How do you grip the side of a beta sheet, where greasy side chains, charged side chains and polar backbone lie close together? That is the problem posed by this site on a DUF3850 domain-containing protein from Providencia. Every structure and outcome we discuss is computed, and none is measured at the bench.

Here is the target: MAKHLLKIKPEYFEKILRKEKRAEFRHNDRNFLCTDILILQEIKLTCGSRQGGEYTGREITCVITDVTKVNDVYAELAHLPEFVMLSFLVVERRL

And here is the starting nanobody: DVQLVESGGGLVQPGGSLRLSCAASESISDEYFHAWYRQGPGEQRELVAVINSEGDTFYADSVKGRFTISRDNAKNMVYLLMSNLRPEDTAVYYCNRGNAEPWGQGTQVTVSS

Predicted structure:
Amino acid sequence: MAKHLLKIKPEYFEKILRKEKRAEFRHNDRNFLCTDILILQEIKLTCGSRQGGEYTGREITCVITDVTKVNDVYAELAHLPEFVMLSFLVVERRL
Amino acid sequence: DVQLVESGGGLVQPGGSLRLSCAASESISDEYFHAWYRQGPGEQRELVAVINSEGDTFYADSVKGRFTISRDNAKNMVYLLMSNLRPEDTAVYYCNRGNAEPWGQGTQVTVSS
């Protein structure tokens, strides 16, 4: 069982807290598996920053419940970097 | 420090049932989730079932439809009801908060004819 740390912008972080958003679209750049832990770390962009932003200290911990690979659904996209839909259950919040 | 103690394991025939219990040494906050894990001989520990503070659950594919996780907040207990047991369910079962140290001793479940 692996843990994956991913950055998330505040507006999407809030949607997950409100239970409006229940999945994440990500590059398939690692071995995401069902039952893995996904830690979504909120990162706020700063005006003029070239470094991608600043962590707010808030986190949402999830269990991955499903991994859908885009190329399994849309094989015609195989010439592009593959994306995955990571469906998840929220299990802990550090606010 | 909260201690989690597993019990209820044993020897059972294929198709049998067991209920595992996880006792907490003190009251657990509503924000904690609980998970059952298992480790077979020579295997890595794997997640079996999760229950969060709202009562939502998730199960590994290998146990869906056969295992049920539940919690009793008044008793500080988490349970795993295992039905229709198979030899591949043989393992030491652990209760934990999302793969965090320390791990308990676990409870052995052996499914054999």

Numbering is sequential along each chain, not an antibody scheme. At the outset, the binder's Phe33, in CDR1, rests on target Val91 and Glu92. In CDR2, Asn52 hydrogen-bonds to the backbone of target Val90, Glu54 pairs with target Arg93, Asp56 touches target Leu89, and Phe58 covers target Val63 and Thr65. In CDR3, Asn99 meets target Met1. All substitutions are in the binder, and each design is built on and compared with the best so far, the incumbent.

We begin with phenylalanine 33 to glutamine, aspartate 56 to glutamate, phenylalanine 58 to valine and arginine 97 to valine: a far worse binder, by prediction. Two aromatic rings leave the interface at once, but no reliable pose emerges to show which change matters.

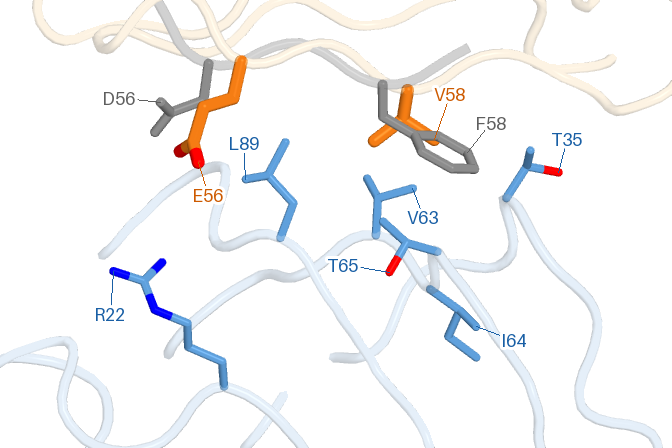
Phenylalanine 58 to valine and aspartate 56 to glutamate, old side chains gray and new orange, with target Val63, Thr65 and Leu89 in blue. Each close-up shows one of several predicted models, with close polar atoms joined by dashes; the text goes by what most predictions agree on, which may be fewer bonds.

As for aspartate 30 to serine, glutamate 31 to isoleucine, phenylalanine 33 to valine and aspartate 56 to glutamate, the binder ends up with worse predicted binding. Val33 keeps target Val91 but loses Glu92. The binder's Asn52 hydrogen bond and Glu54 salt bridge also vanish, and new packing by its Tyr32 and Leu47 apparently cannot compensate.

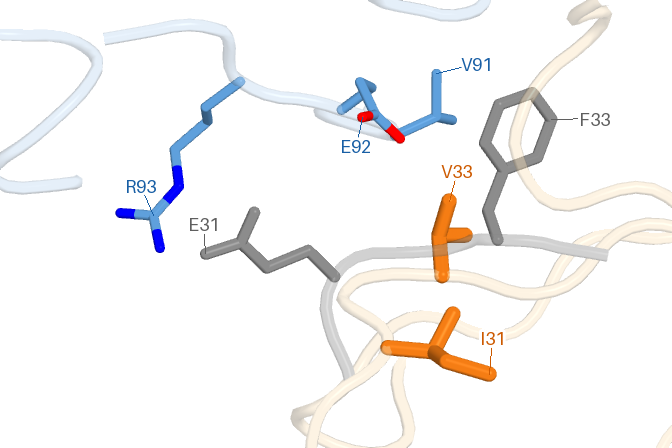
Phenylalanine 33 to valine and glutamate 31 to isoleucine, with target Val91, Glu92 and Arg93.

Changing phenylalanine 33 to leucine and glutamate 54 to aspartate is expected to weaken binding. Leucine likewise holds only target Val91, while the shorter acid trades target Arg93 for Lys19. Reduced reach could matter at either position.

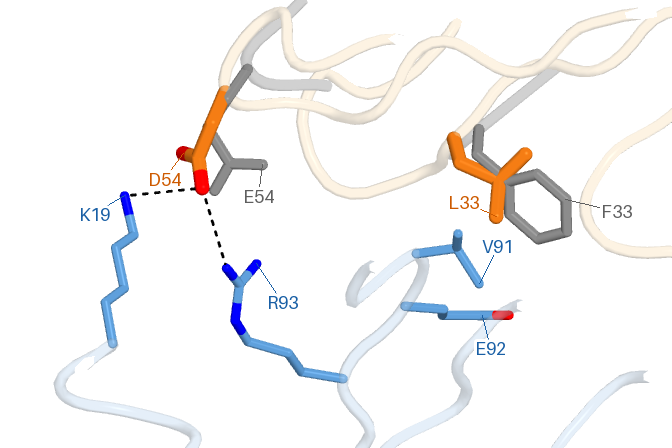
Glutamate 54 to aspartate and phenylalanine 33 to leucine, with target Lys19, Val91 and Arg93.

For asparagine 99 to glutamine and alanine 100 to glutamate, predicted binding is higher. Gln99, one methylene longer, touches target Lys3 as well as Met1, and the backbone of binder Gly98 gains a hydrogen bond to that lysine. Glu100 makes no lasting contact, though it may still contribute. Both substitutions go forward in the new incumbent.

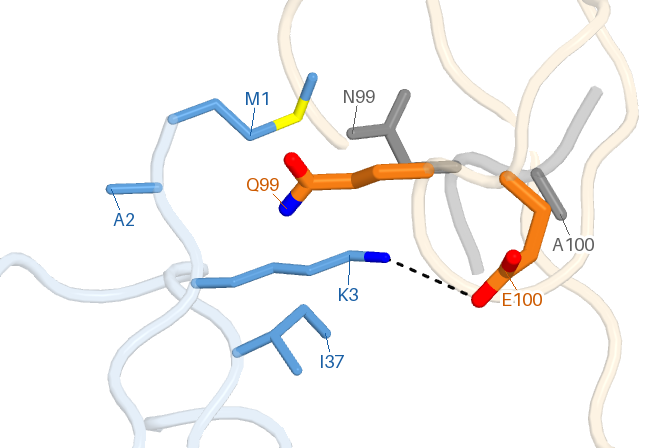
Asparagine 99 to glutamine and alanine 100 to glutamate, with target Met1 and Lys3.

Next we model tyrosine 32 to phenylalanine, asparagine 52 to tyrosine, arginine 97 to glutamine and glycine 98 to alanine, and they appear to impair binding severely. Binder Asn52 and Gly98 both supply hydrogen bonds in the incumbent. Larger residues might disturb those, but the complex is too uncertain to tell.

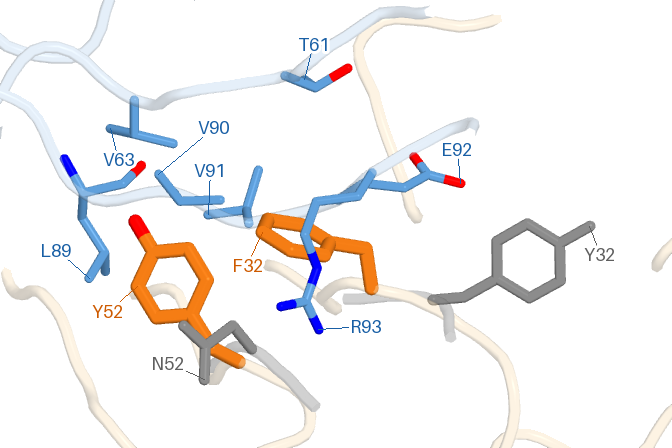
Asparagine 52 to tyrosine and tyrosine 32 to phenylalanine, overlaid on the earlier pose, with target Val90, Val91 and Glu92.

Aspartate 56 to asparagine with phenylalanine 58 to leucine: a much poorer predicted binder. In the incumbent, Asp56 lies against target Leu89, and Phe58 spans target Cys34, Val63 and Thr65. The substitutions look mild, yet no dependable pose remains to explain the drop.

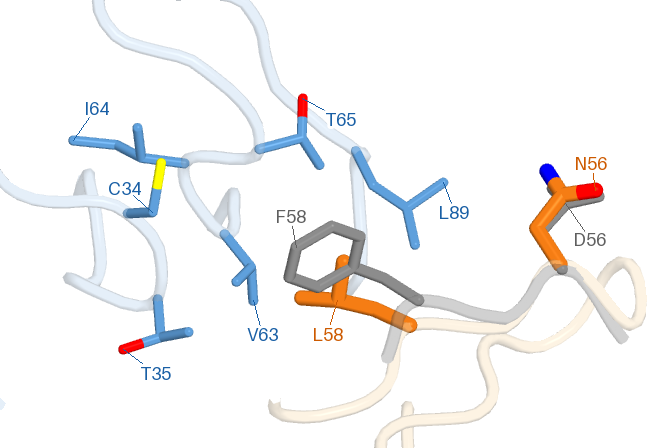
Phenylalanine 58 to leucine and aspartate 56 to asparagine, with target Cys34, Val63, Thr65 and Leu89.

With glutamate 54 to histidine and phenylalanine 58 to isoleucine, the modelled binder ends up binding far worse. The incumbent's Glu54 bridges to both target Lys19 and Arg93, a job that a mostly neutral histidine is ill suited to. The nanobody docks differently, with His54 grazing target Thr35 and Ile58 landing on target Met1, Lys3 and Ile37.

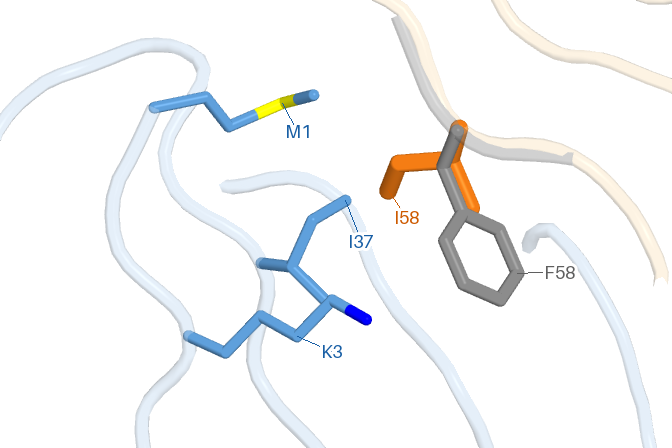
Phenylalanine 58 to isoleucine, the old binder overlaid on the new pose, with target Met1, Lys3 and Ile37.

Together, tyrosine 32 to isoleucine, asparagine 52 to glycine, phenylalanine 58 to tyrosine and glutamate 100 to glutamine are expected to weaken binding greatly. Glycine has no amide side chain to offer the backbone of target Val90, a plausible cost. Ile32 also lets go of target Glu92, and Tyr58 exchanges target Cys34 and Val63 for Thr35.

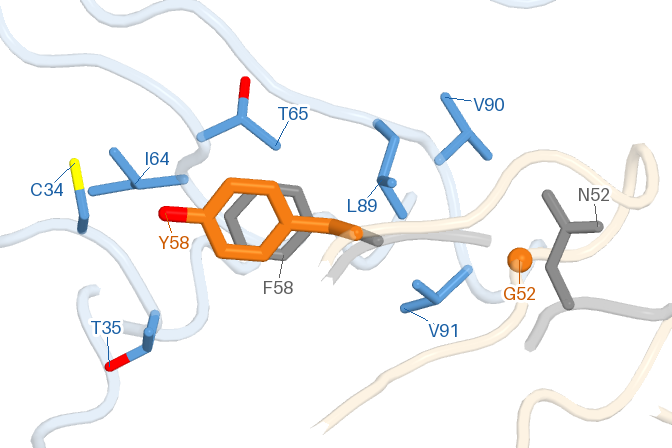
Phenylalanine 58 to tyrosine and asparagine 52 to glycine, with target Thr35, Thr65 and Val90.

For glutamate 31 to tyrosine and aspartate 56 to isoleucine, computed binding is much lower. Ile56 still touches target Leu89, but position 31 loses its faint contact, and binder Gly98 loses its bond to target Lys3. These modest differences do not readily explain so large a fall.

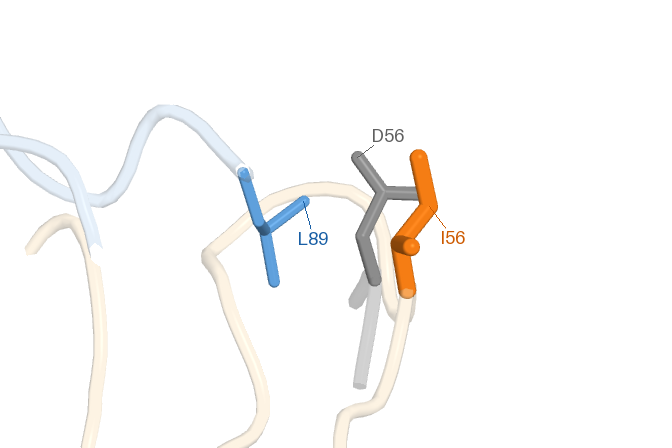
Aspartate 56 to isoleucine, with target Leu89.

What is modelled now is asparagine 52 to isoleucine with phenylalanine 58 to tryptophan, and it appears to impair binding badly. Isoleucine cannot reproduce the side-chain hydrogen bond to target Val90, and tryptophan needs more room near target Thr65. Without a trustworthy pose, both explanations remain guesses.

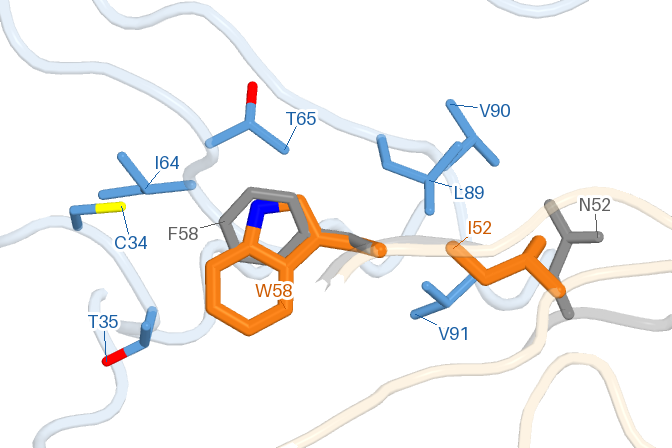
Phenylalanine 58 to tryptophan and asparagine 52 to isoleucine, overlaid on the earlier pose, with target Thr65 and Val90.

Glutamate 31 to glutamine, tyrosine 32 to methionine, phenylalanine 33 to methionine and phenylalanine 58 to threonine: a far weaker binder in the prediction. Aromatic packing is stripped from around target Glu92 and Val63 simultaneously, and the nanobody cannot be placed with any assurance.

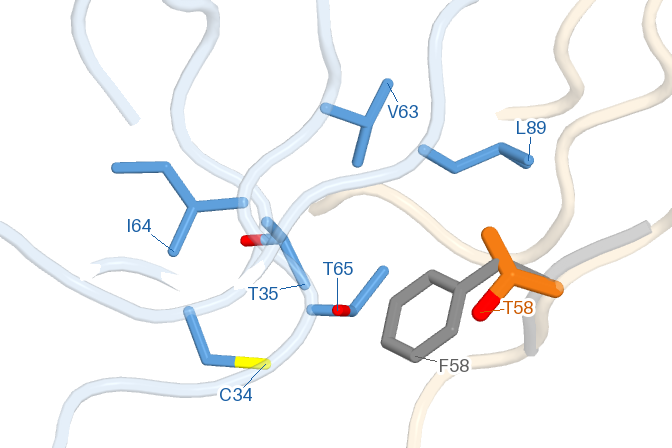
Phenylalanine 58 to threonine, overlaid on the earlier pose, with target Cys34, Val63 and Thr65.

As for tyrosine 32 to glutamate, phenylalanine 33 to valine, glutamate 54 to tryptophan and glutamine 99 to valine, predicted binding ends up worse. The pose shifts, with Trp54 lying against target Lys19, Arg22 and Val90, Val99 meeting target Ile37, and binder Asp56 pairing with target Arg22. These gains seem not to repay the lost Glu54 salt bridges and the lost contacts with target Glu92 and Lys3.

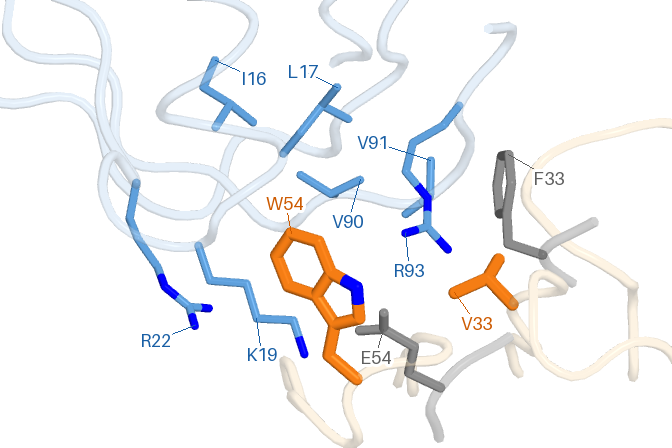
Glutamate 54 to tryptophan and phenylalanine 33 to valine, with target Lys19, Arg22, Val91 and Arg93.

The combination of glutamate 31 to phenylalanine, tyrosine 32 to aspartate, glycine 98 to serine and glutamine 99 to phenylalanine is expected to leave binding about as it is. Phe99 settles into a largely nonpolar patch of target Met1, Ile37, Thr61, Val63 and Val91. Meanwhile, position 98 loses its bond to target Lys3 and position 32 leaves target Glu92. Gains and losses may cancel, and the incumbent stays.

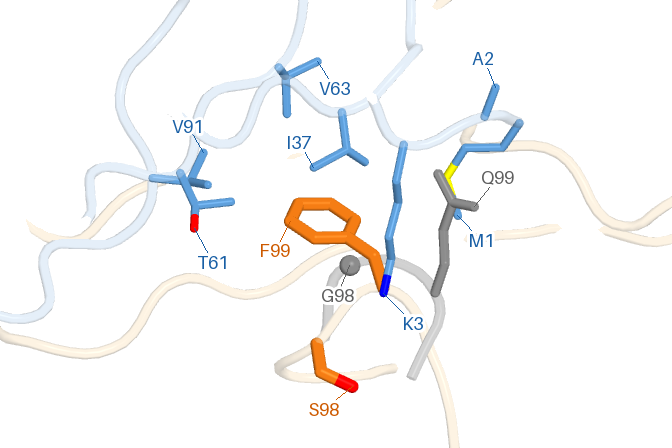
Glutamine 99 to phenylalanine and glycine 98 to serine, with target Met1, Lys3, Ile37 and Val63.

For valine 50 to leucine, asparagine 52 to tyrosine, glutamate 54 to aspartate and glutamine 99 to phenylalanine, predicted binding is far lower. This design enlarges the residue touching target Val63, removes the amide bonded to target Val90 and shortens the bridging acid. No credible pose survives to separate these effects.

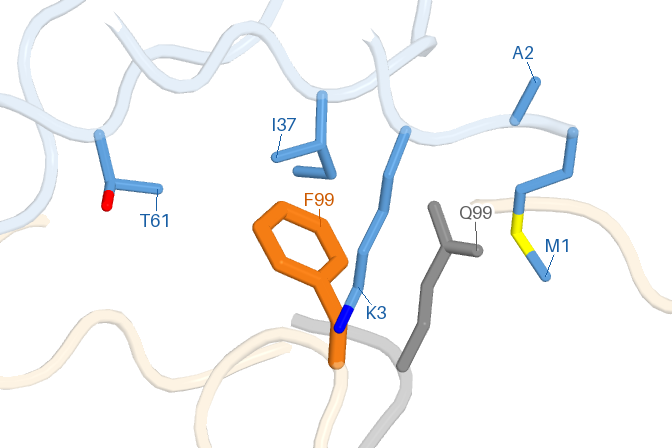
Glutamine 99 to phenylalanine, overlaid on the earlier pose, with target Met1, Ile37 and Thr61.

Here we model phenylalanine 33 to valine with glutamine 99 to phenylalanine, and the pair appears to impair binding. Phe99 finds most of the same patch, but Val33 gives up target Glu92, and binder Gly98 loses its hydrogen bond. Since Phe99 also occurs in a design that holds level, suspicion falls on the valine.

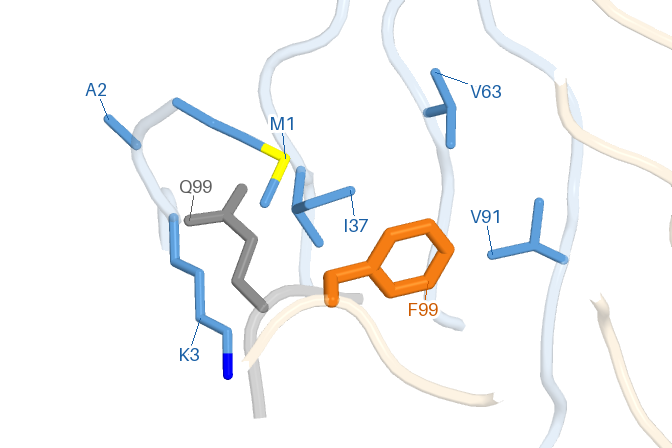
Glutamine 99 to phenylalanine, with target Met1, Ile37, Val63 and Val91.

Tyrosine 32 to aspartate, aspartate 56 to glutamate, phenylalanine 58 to alanine and glutamine 99 to phenylalanine: a better predicted binder. Phe99 covers target Met1, Ile37, Thr61, Val63 and Val91, and the pose shifts. Ala58 sits against target Thr65 and Leu89, Glu56 keeps that leucine, and Asp32 makes no stable contact. Although binder Gly98 loses its hydrogen bond, the framework gains contacts, with Leu47 on target Met1 and with Asp61 and Lys64 on target Cys34.

Perhaps a ring at 99 anchors the binder while a small residue at 58 lets it resettle, but no substitution earns the credit alone. All four pass into the new incumbent.

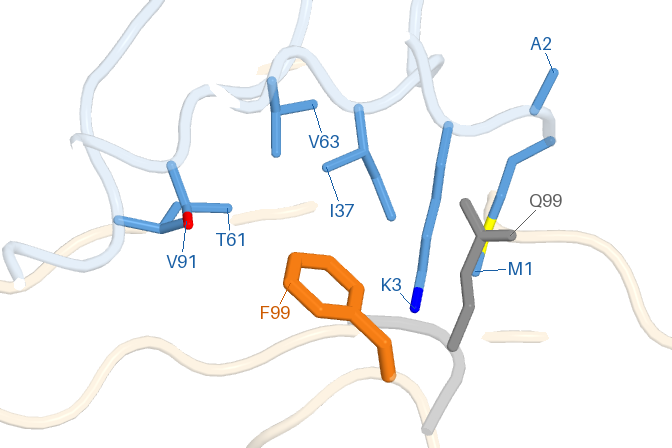
Glutamine 99 to phenylalanine, with target Met1, Ile37, Thr61, Val63 and Val91.

With phenylalanine 33 to leucine and glutamate 100 to aspartate, computed binding ends up far worse, and no convincing pose is found. The incumbent's Phe33 lies on target Val91 and Glu92 while its Glu100 has no regular partner, so the missing ring is the likelier cause.

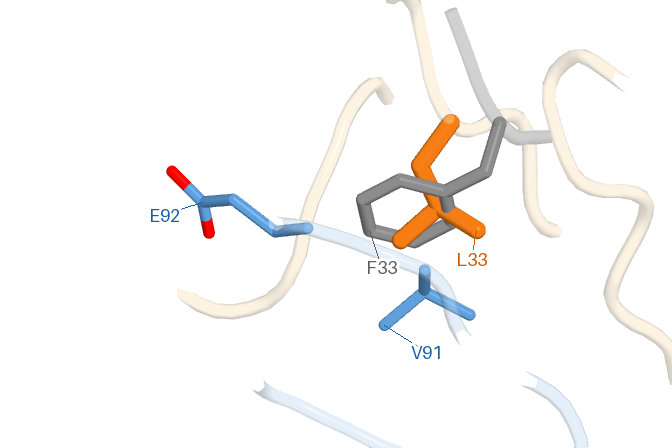
Phenylalanine 33 to leucine, with target Val91 and Glu92.

Changing phenylalanine 33 to tryptophan, glutamate 54 to glutamine, tyrosine 59 to tryptophan and phenylalanine 99 to asparagine is expected to weaken binding sharply. Asn99 retains only Met1 of the target's nonpolar patch. Neutral Gln54 offers a hydrogen bond to target Lys19 in place of the salt bridges, and Trp33 misses target Glu92. The pose shifts, and the framework releases target Cys34 and Thr65.

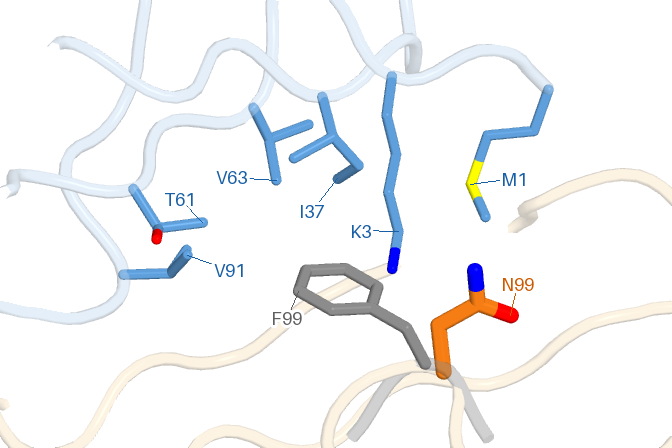
Phenylalanine 99 to asparagine, with target Met1, Ile37, Val63 and Val91.

For glycine 98 to serine and glutamate 100 to aspartate, modelled binding is lower. Neither original residue holds the target consistently in the incumbent. Asp100 now gains a salt bridge to target Lys3, yet binder Phe99 slips off target Thr61. The altered loop may seat its ring less well, at a cost the new ion pair does not cover.

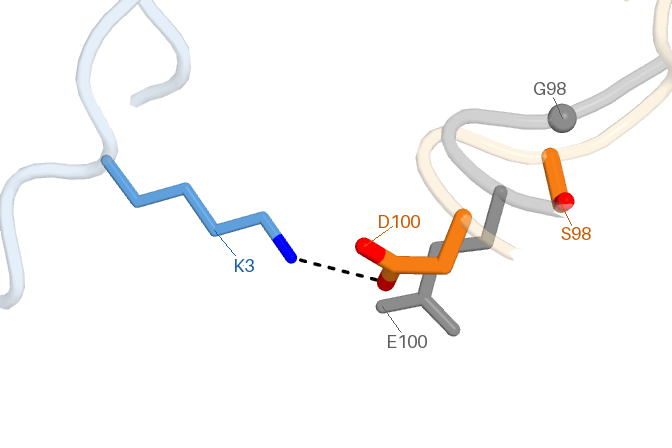
Glutamate 100 to aspartate and glycine 98 to serine, with target Lys3.

So the best design overall carries Asp32, Glu56, Ala58, Phe99 and Glu100. It is predicted to bind far better than the starting nanobody, with moderate confidence in its interface.

Here is its sequence: DVQLVESGGGLVQPGGSLRLSCAASESISDEDFHAWYRQGPGEQRELVAVINSEGETAYADSVKGRFTISRDNAKNMVYLLMSNLRPEDTAVYYCNRGFEEPWGQGTQVTVSS

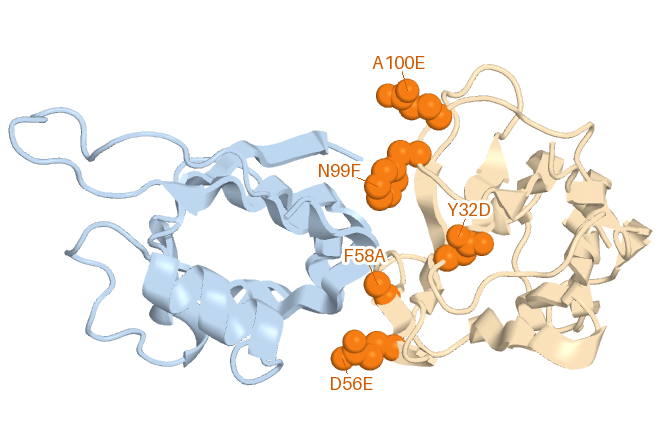
The whole final complex, target pale blue and binder pale orange, with side chains that differ from the start as orange spheres.

What, then, does this target want? The predictions favor phenylalanine at binder position 33, across target Val91 and Glu92, and another at 99, on the patch around target Ile37 and Val63. They favor an amide at 52 for the backbone of target Val90, and a glutamate at 54, long enough to engage both target Lys19 and Arg93. Around this core, binder Val50 touches target Val63, Glu56 leans on target Leu89, and framework Lys64 hydrogen-bonds to the backbone of target Thr65.

Because substitutions always come in groups here, these preferences are inferences, and context matters. Phe99 does not guarantee a gain, and replacing Phe58 succeeds only as alanine, accompanied by Phe99, Asp32 and Glu56. The predictions argue for keeping that set together, and against adding a peripheral salt bridge at the expense of packing. Above all, they argue against replacing the binder's Phe33, Asn52 or Glu54, since every design that does so falls behind its incumbent.